The target is a DUF1877 domain-containing protein from Mycobacteriales.

Target sequence: MGIRYYAYPLHAADVPLAEGDPRQFVSADPLADAWGLDPGRPKPRMLYLDKAWRPLQLLFAEAATGEDPPISAQLVAGRVWQSGQGWWEPHISVLPPEQVAAIARDIVRFGPVDQATAERIDRLGPSADYVNDYLVRAQEFTAEIARDGLGLVYMIG

Starting nanobody, numbered sequentially along its chain: ELQLVESGGGLVQAGGSLTVSCAASGFTSSIDVMGWSRQAPGKERELVAAIAKHGSTYYADTVKGRFTISRDNAKNTLYLQMNSLKPEDTAMYYCAATVLLSRSSSGSSKQYWGQGTQVTVSG

A model of the two together, with the target as the first chain:
Amino acid sequence: MGIRYYAYPLHAADVPLAEGDPRQFVSADPLADAWGLDPGRPKPRMLYLDKAWRPLQLLFAEAATGEDPPISAQLVAGRVWQSGQGWWEPHISVLPPEQVAAIARDIVRFGPVDQATAERIDRLGPSADYVNDYLVRAQEFTAEIARDGLGLVYMIG
Amino acid sequence: ELQLVESGGGLVQAGGSLTVSCAASGFTSSIDVMGWSRQAPGKERELVAAIAKHGSTYYADTVKGRFTISRDNAKNTLYLQMNSLKPEDTAMYYCAATVLLSRSSSGSSKQYWGQGTQVTVSG
């Protein structure tokens, strides 16, 4: 069981609607979208980061200059509770096109991380290959949707 | 081009166990997700289990706790260990994979399917 990251492109005209009701712009079954194995249904345009959103948060936090995190941290911002006794709600955020473009320009300066760095940012966590694979996917996705003038909606849940 | 070949199907008694295998060849380093779907007569094909490149797994609720998906990256082989089999598990089991044609998820992906292996649970 784990908390996973899903992001979908958002047309500029839809940003105000998404800010009012972001769940409307997230798929009913984002994990099925991420697997992409539904017969006759192509994988939709999305960024899936699996559980790598947490090591990426930590990687970006290490790059903070003074008290300011890098703009790239906005791609994976959020806190999500896992509770054995309470309810759990996903984190959902909307990033308008200009914010996506800023992230796309900034995120290219990260990586690749080596194994020592991967272990430092997530002590029981993934290999460097895992972190680097999802970092590259994030870099490529943000570059592509920025080129198309799109925002995004993302969910950590 | 990626090719997927299933094996290991057969007839097994209810309560028994069986492992099906899927050998992948071709562009195996480009595989993002592999999985097993099944189709019983007169029913739609359903995803049973999946495993991502880095080891994350999915199981349908109907098989959780009984089925285990695994992947041997050195042999490019996908496995499904099926325990506590029930007659309702009778189906053609298909190996499937998605390939990301670039690392971006902007729609550059392709699905590949094997020809299937029959699992029949008597009893």

All structures and binding effects described here come from computation rather than experiment.

The first trial gives the binder's CDR3 glutamate in place of Ala96, lysine in place of Leu100, glutamate in place of Ser105 and threonine in place of Ser109. Ser105 hydrogen-bonds to the target backbone at Met46 and Leu47, while the others graze target Leu37, Arg137 and Lys43, respectively. The predicted effect is strongly negative, and the starting design remains the template. No reliable binding pose emerges, so the cause cannot be traced.

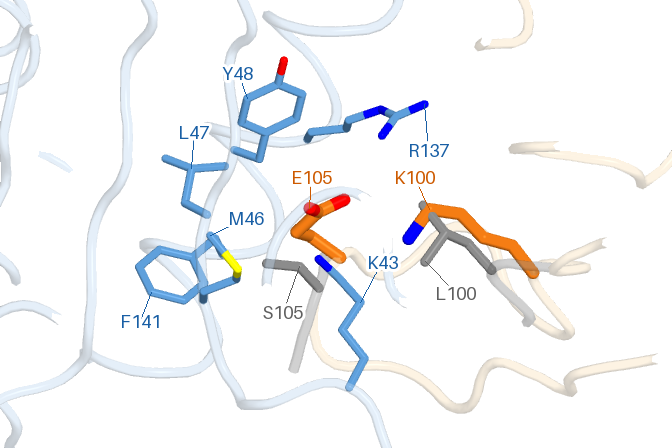
Glu105 and Lys100 near target Lys43, Met46, Leu47 and Arg137, with old side chains gray, new ones orange and target residues blue. Only one of the repeated predictions is pictured each time, with dashes for its possible hydrogen bonds; only those that persist from model to model count as bonds in the text.

The second trial puts arginine in place of Ser109, which only brushes target Lys43. Its predicted effect is negative. Arginine does rest against Lys43, but its bulk and like charge probably outweigh the added contact.

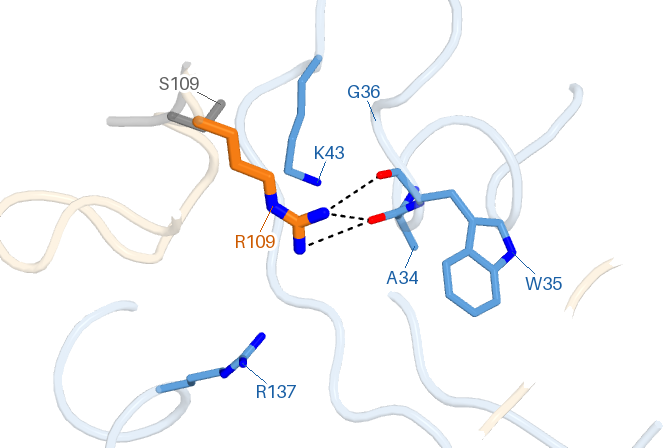
Arginine in place of Ser109, with target Trp35, Gly36 and Lys43.

Next come threonine in place of Gly35, methionine in place of both Ser56 and Ser105, and arginine in place of Ser106. Gly35 grazes target Leu37. The serines hydrogen-bond, in order, to target Asp50, the Met46–Leu47 backbone and Glu144, and Ser106 also lies against target Arg45. The predicted effect is sharply negative. The binder cannot be placed with confidence; crowding is plausible, since all four residues grow.

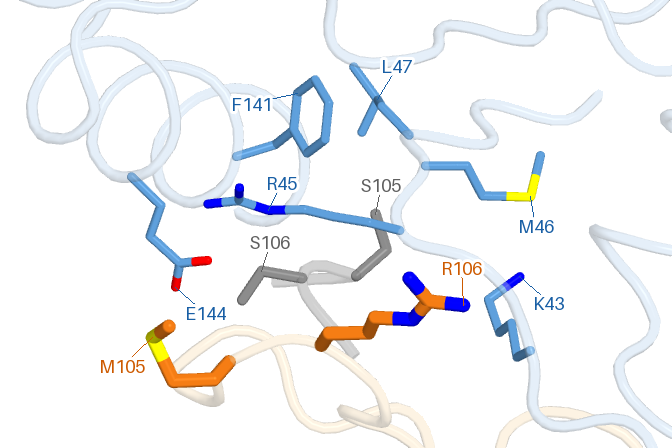
Met105 and Arg106 laid onto the template's pose, near target Arg45, Met46 and Glu144.

In CDR1, Asp32 forms a salt bridge with target Arg137. With serine in place of Asp32, the predicted effect is strongly negative. This single substitution leaves no dependable pose, suggesting that the charge pair anchors the binder in a way a neutral hydroxyl cannot.

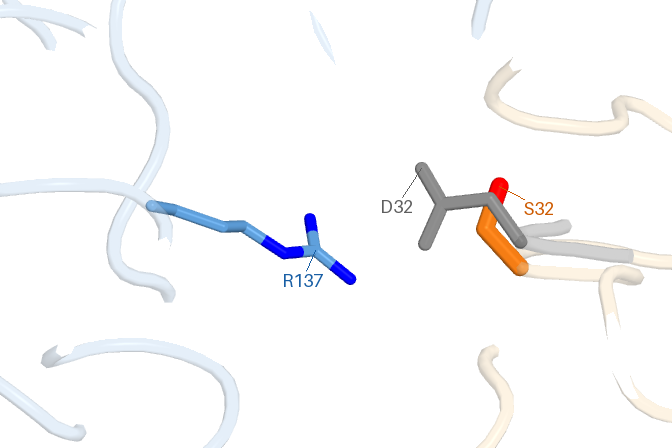
Serine in place of Asp32, with target Arg137.

The fifth trial tests serine in place of Lys53, a CDR2 residue salt-bridged to target Asp133. Here the predicted effect is negative. Serine makes no lasting contact, presumably lacking both the reach and the charge to engage the carboxylate.

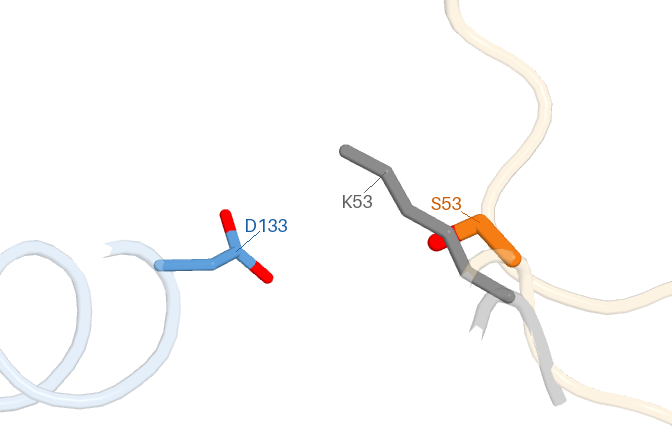
Serine in place of Lys53, with target Asp133.

Thr98 in CDR3 rests on target Gly36 and Leu37. Serine in place of Thr98 has an essentially neutral predicted effect, and the template keeps threonine. Serine still meets Leu37, so the missing methyl group seems to matter little in this setting.

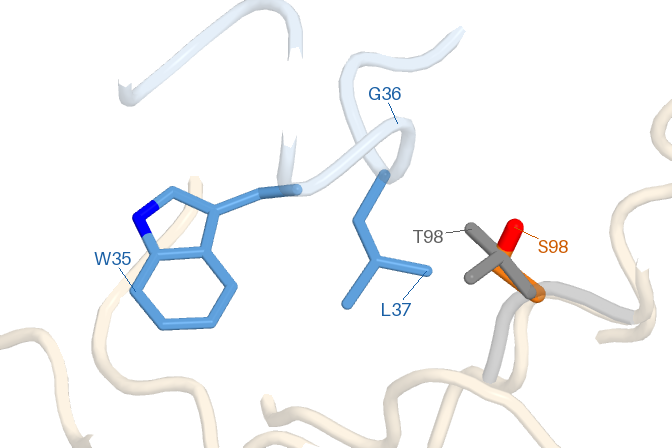
Serine in place of Thr98, beside target Trp35, Gly36 and Leu37.

The seventh trial combines asparagine in place of Lys53, tryptophan in place of His54, asparagine in place of Arg103 and tyrosine in place of Ser105. The first three original residues all bond with target Asp133. His54 also meets target Tyr130 and Tyr134, Arg103 meets Val136 and Glu140, and Ser105 holds the target backbone. Together the predicted effect is negative. Tryptophan keeps histidine's contacts and reaches target Asp129, but both salt bridges to Asp133 vanish, Tyr105 loses the backbone bonds, and binder Ser106 releases target Arg45 and Glu144. Broader aromatic contact apparently cannot repay these losses.

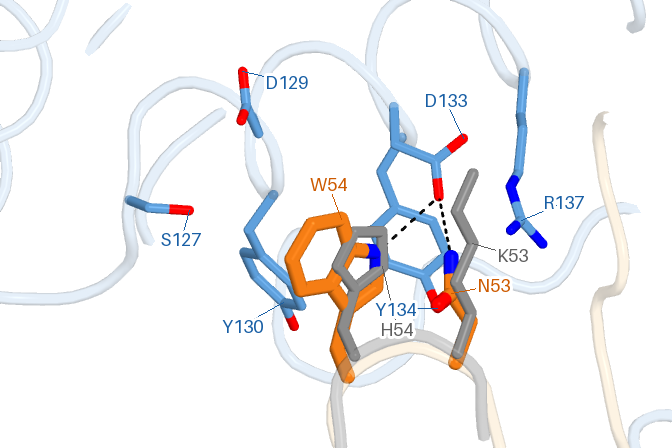
Trp54 and Asn53 near target Asp129, Tyr130, Asp133 and Tyr134.

The eighth trial puts glycine in place of Ser109, the CDR3 residue that skims target Lys43. The predicted effect is strongly positive, and this variant becomes the template. Gly109 forms a backbone-to-backbone hydrogen bond with Lys43, and binder Leu100 settles against the same lysine. Binder Thr98 trades its packing against target Leu37 for hydrogen bonds to the backbone of Trp35 and Gly36. Having no side chain probably lets the loop bend and approach as it cannot with serine or arginine.

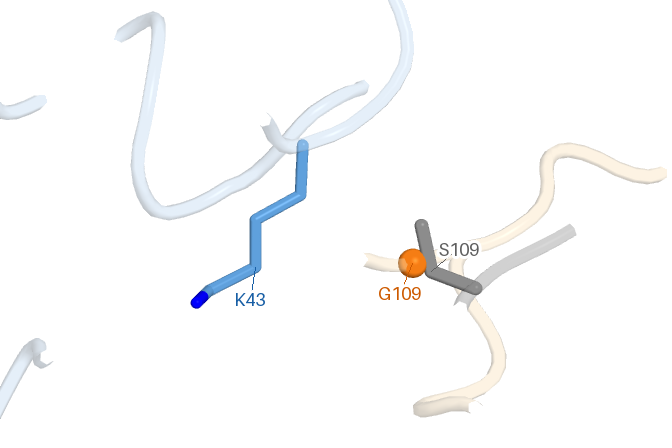
Glycine in place of Ser109, with target Lys43.

Nearby, binder Gly107 also hydrogen-bonds to target Lys43 through its backbone. For aspartate in place of Gly107, the predicted effect is negative. Aspartate finds no steady partner, and the newly gained Thr98 bonds and Leu100 packing disappear. The loop's fit likely depends on glycine's small size or flexibility here too.

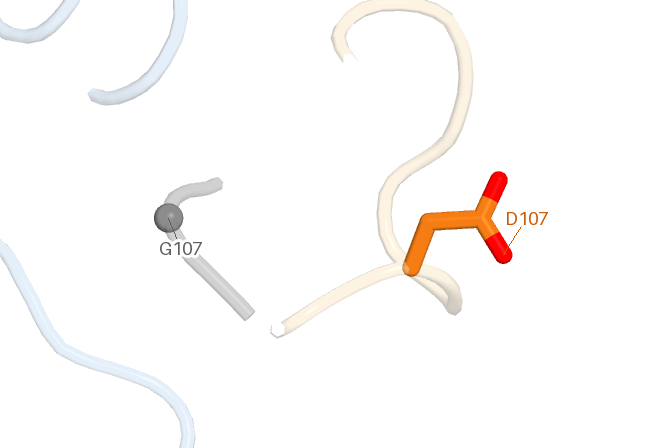
Aspartate in place of Gly107, with the earlier binder laid onto the new pose.

The tenth trial introduces glutamine in place of Leu100, lysine in place of Arg103, tyrosine in place of Gly107 and proline in place of Ser108. In the template, Leu100 and Gly107 engage target Lys43, Arg103 pairs with target Glu140, and Ser108 bonds to the backbone of target Arg45. A large negative effect is predicted. All four replacements make only glancing contact, and the hydrogen bonds of binder Thr98 and Gly109 are lost. This suggests a reshaped loop, though no single substitution can be blamed.

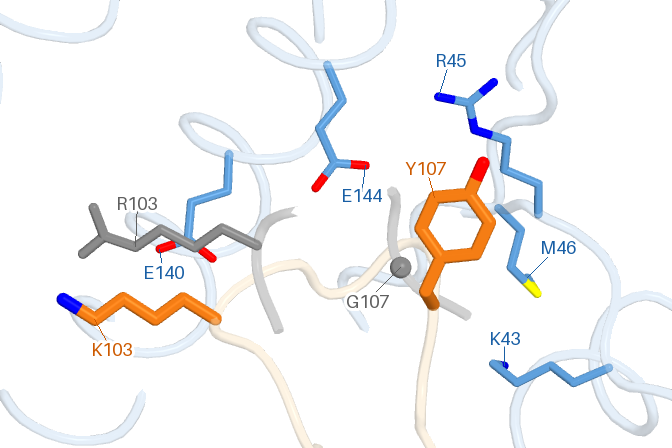
Lys103 and Tyr107 with target Lys43, Arg45, Glu140 and Glu144.

Arginine in place of Ser108 is then tried alone, replacing the hydroxyl that bonds to the backbone of target Arg45. The predicted effect is positive, and the template takes on Arg108. It lies along target Pro44 and Arg45, where packing by its long side chain appears to outweigh both the nearby like charge and the lost hydrogen bond.

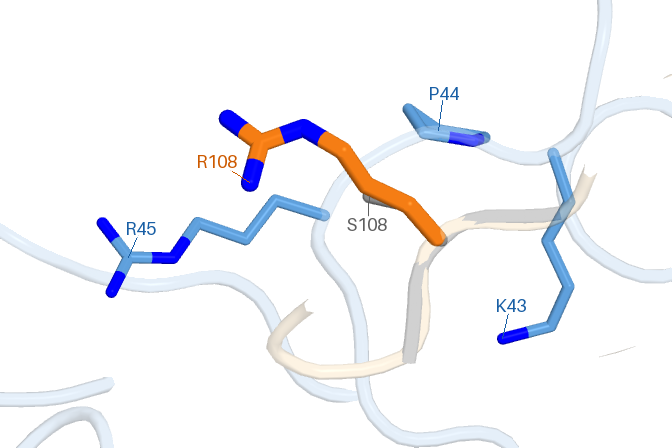
Arginine in place of Ser108, beside target Lys43, Pro44 and Arg45.

The twelfth trial brings aspartate in place of Ala52, asparagine in place of Ser102, and serine in place of both Arg108 and Gly109. Ala52 sits on target Trp35, Ser102 has no regular partner, and the other two hold the target loop from Lys43 to Arg45. The predicted effect is heavily negative. Restoring the serines appears to undo the earlier CDR3 gains. Asp52 still touches Trp35 but brings a negative charge near target Asp50, which may add to the cost.

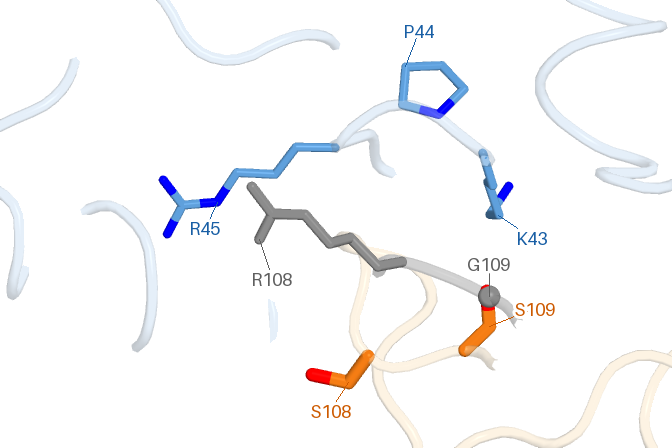
Serine in place of Arg108 and Gly109, with target Lys43, Pro44 and Arg45.

The thirteenth trial has glycine in place of Asp32, arginine in place of His54, phenylalanine in place of Tyr58 and arginine in place of Ser105. Asp32 pairs with target Arg137, His54 contacts target Tyr130, Asp133 and Tyr134, Tyr58 leans on target Trp35, and Ser105 now only grazes target Arg45 and Glu144. The predicted effect is strongly negative, with no trustworthy pose. Losing Asp32 could suffice, given the fourth trial, but the other substitutions may contribute.

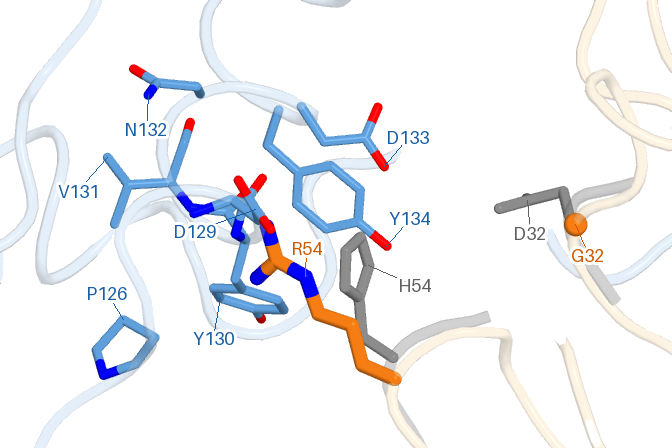
Arg54 and Gly32 laid onto the template's pose, with target Tyr130, Asp133 and Tyr134.

The fourteenth trial sets asparagine in place of Ala52, isoleucine in place of His54, leucine in place of Thr57 and alanine in place of Ser105. Ala52 rests on target Trp35, which Thr57 merely brushes. His54 hydrogen-bonds to target Asp133 beside the two tyrosines, and Ser105 is loosely engaged. A positive effect is predicted, and all four enter the template.

Asn52 keeps the Trp35 contact and hydrogen-bonds to target Tyr134. Ile54 spreads across target Tyr130, Asp133, Tyr134 and Arg137, while Leu57 stays peripheral. Ala105 touches Arg137 and bonds through its backbone to target Lys43. Binder Ser56 gains hydrogen bonds to target Asp50 and Tyr134, although binder Lys53 loses its salt bridge. A closer overall fit probably compensates, but the credit cannot be divided.

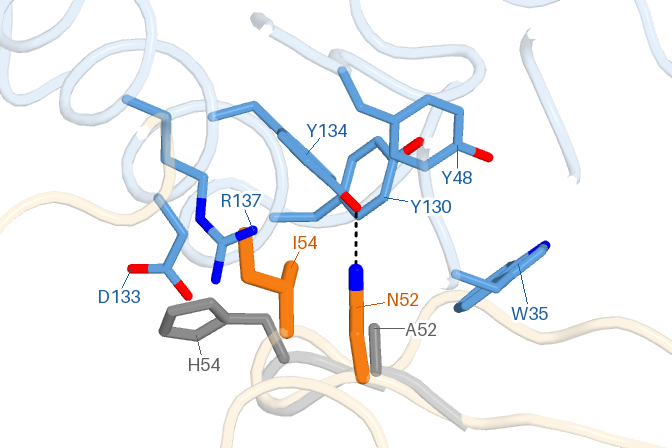
Ile54 and Asn52 near target Trp35, Tyr130, Tyr134 and Arg137, with the earlier binder laid onto the new pose.

The fifteenth trial uses arginine in place of Ser56, methionine in place of Leu57, leucine in place of Ala96 and serine in place of Thr98. Ser56 links target Asp50 and Tyr134, Leu57 grazes target Arg4 and Trp35, Ala96 meets target Leu37, and Thr98 bonds to the target backbone. The combined predicted effect is strongly negative. Arg56 gains a salt bridge to Asp50, but binder Asp32 loses its own to target Arg137, binder Asn52 releases Tyr134, and Ser98 makes only faint contact. The long arginine may displace its neighbors, though this is not tested separately.

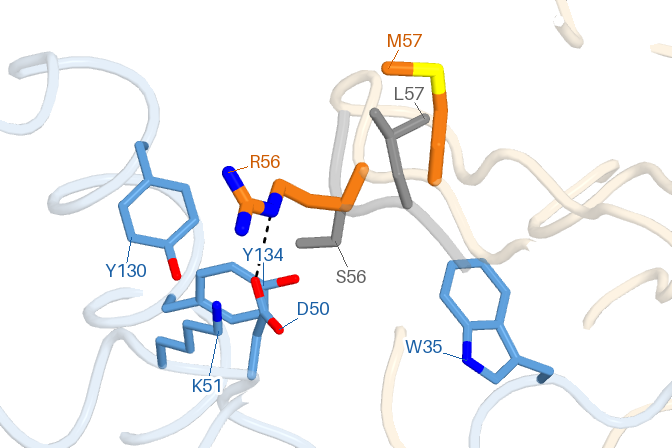
Arg56 and Met57 near target Trp35, Asp50, Tyr130 and Tyr134.

The sixteenth trial puts glutamate in place of Ser104, a CDR3 residue hydrogen-bonded to target Glu144. The predicted effect is negative. Glutamate reaches target Arg147 for a salt bridge but presses a like charge against Glu144, and binder Ala96, Thr98 and Ser106 each lose a contact. Repulsion and a disturbed loop probably outweigh the new pair.

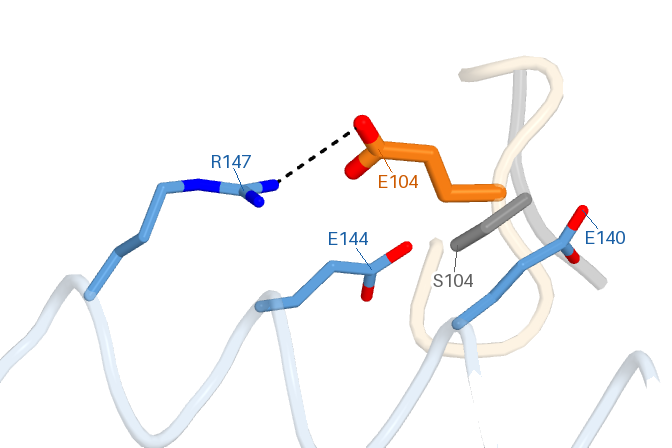
Glutamate in place of Ser104, with target Glu140, Glu144 and Arg147.

The best design carries Asn52, Ile54, Leu57, Ala105, Arg108 and Gly109. Relative to the start, the predicted effect is strongly positive, and the interface is modelled with confidence.

Final sequence: ELQLVESGGGLVQAGGSLTVSCAASGFTSSIDVMGWSRQAPGKERELVAAINKIGSLYYADTVKGRFTISRDNAKNTLYLQMNSLKPEDTAMYYCAATVLLSRSASGRGKQYWGQGTQVTVSG

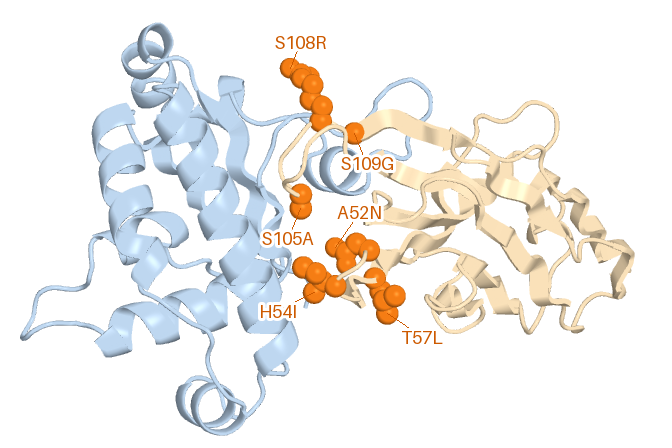
The final complex, with the target pale blue, the binder pale orange and side chains that differ from the start as orange spheres.

The predictions favor a binder whose CDR3 backbone can lie close against the target loop around Lys43. That means glycine at binder positions 107 and 109, and a long side chain such as arginine at 108 to cover target Pro44 and Arg45. Binder Thr98, Ser106 and Gln111 supply hydrogen bonds to the target backbone.

Along the target's helical surface, they favor aspartate at binder position 32 opposite Arg137, and a small neutral hydroxyl at 104 opposite Glu144. Around target Tyr134, polar Asn52 and Ser56 with hydrophobic Ile54 are favored as a group. Binder Val33, Leu47, Ala50, Tyr58 and Trp113 provide nonpolar cover for target Trp35, Leu37 and Pro39, although none is tested alone.

The predictions disfavor removing Asp32, adding side chains at 107 or 109, and placing an acid beside target Glu144. Bulky residues at binder positions 56 and 105 also look unfavorable, though only tested in combinations. A new salt bridge brings no predicted gain here when it comes at the expense of the surrounding contacts.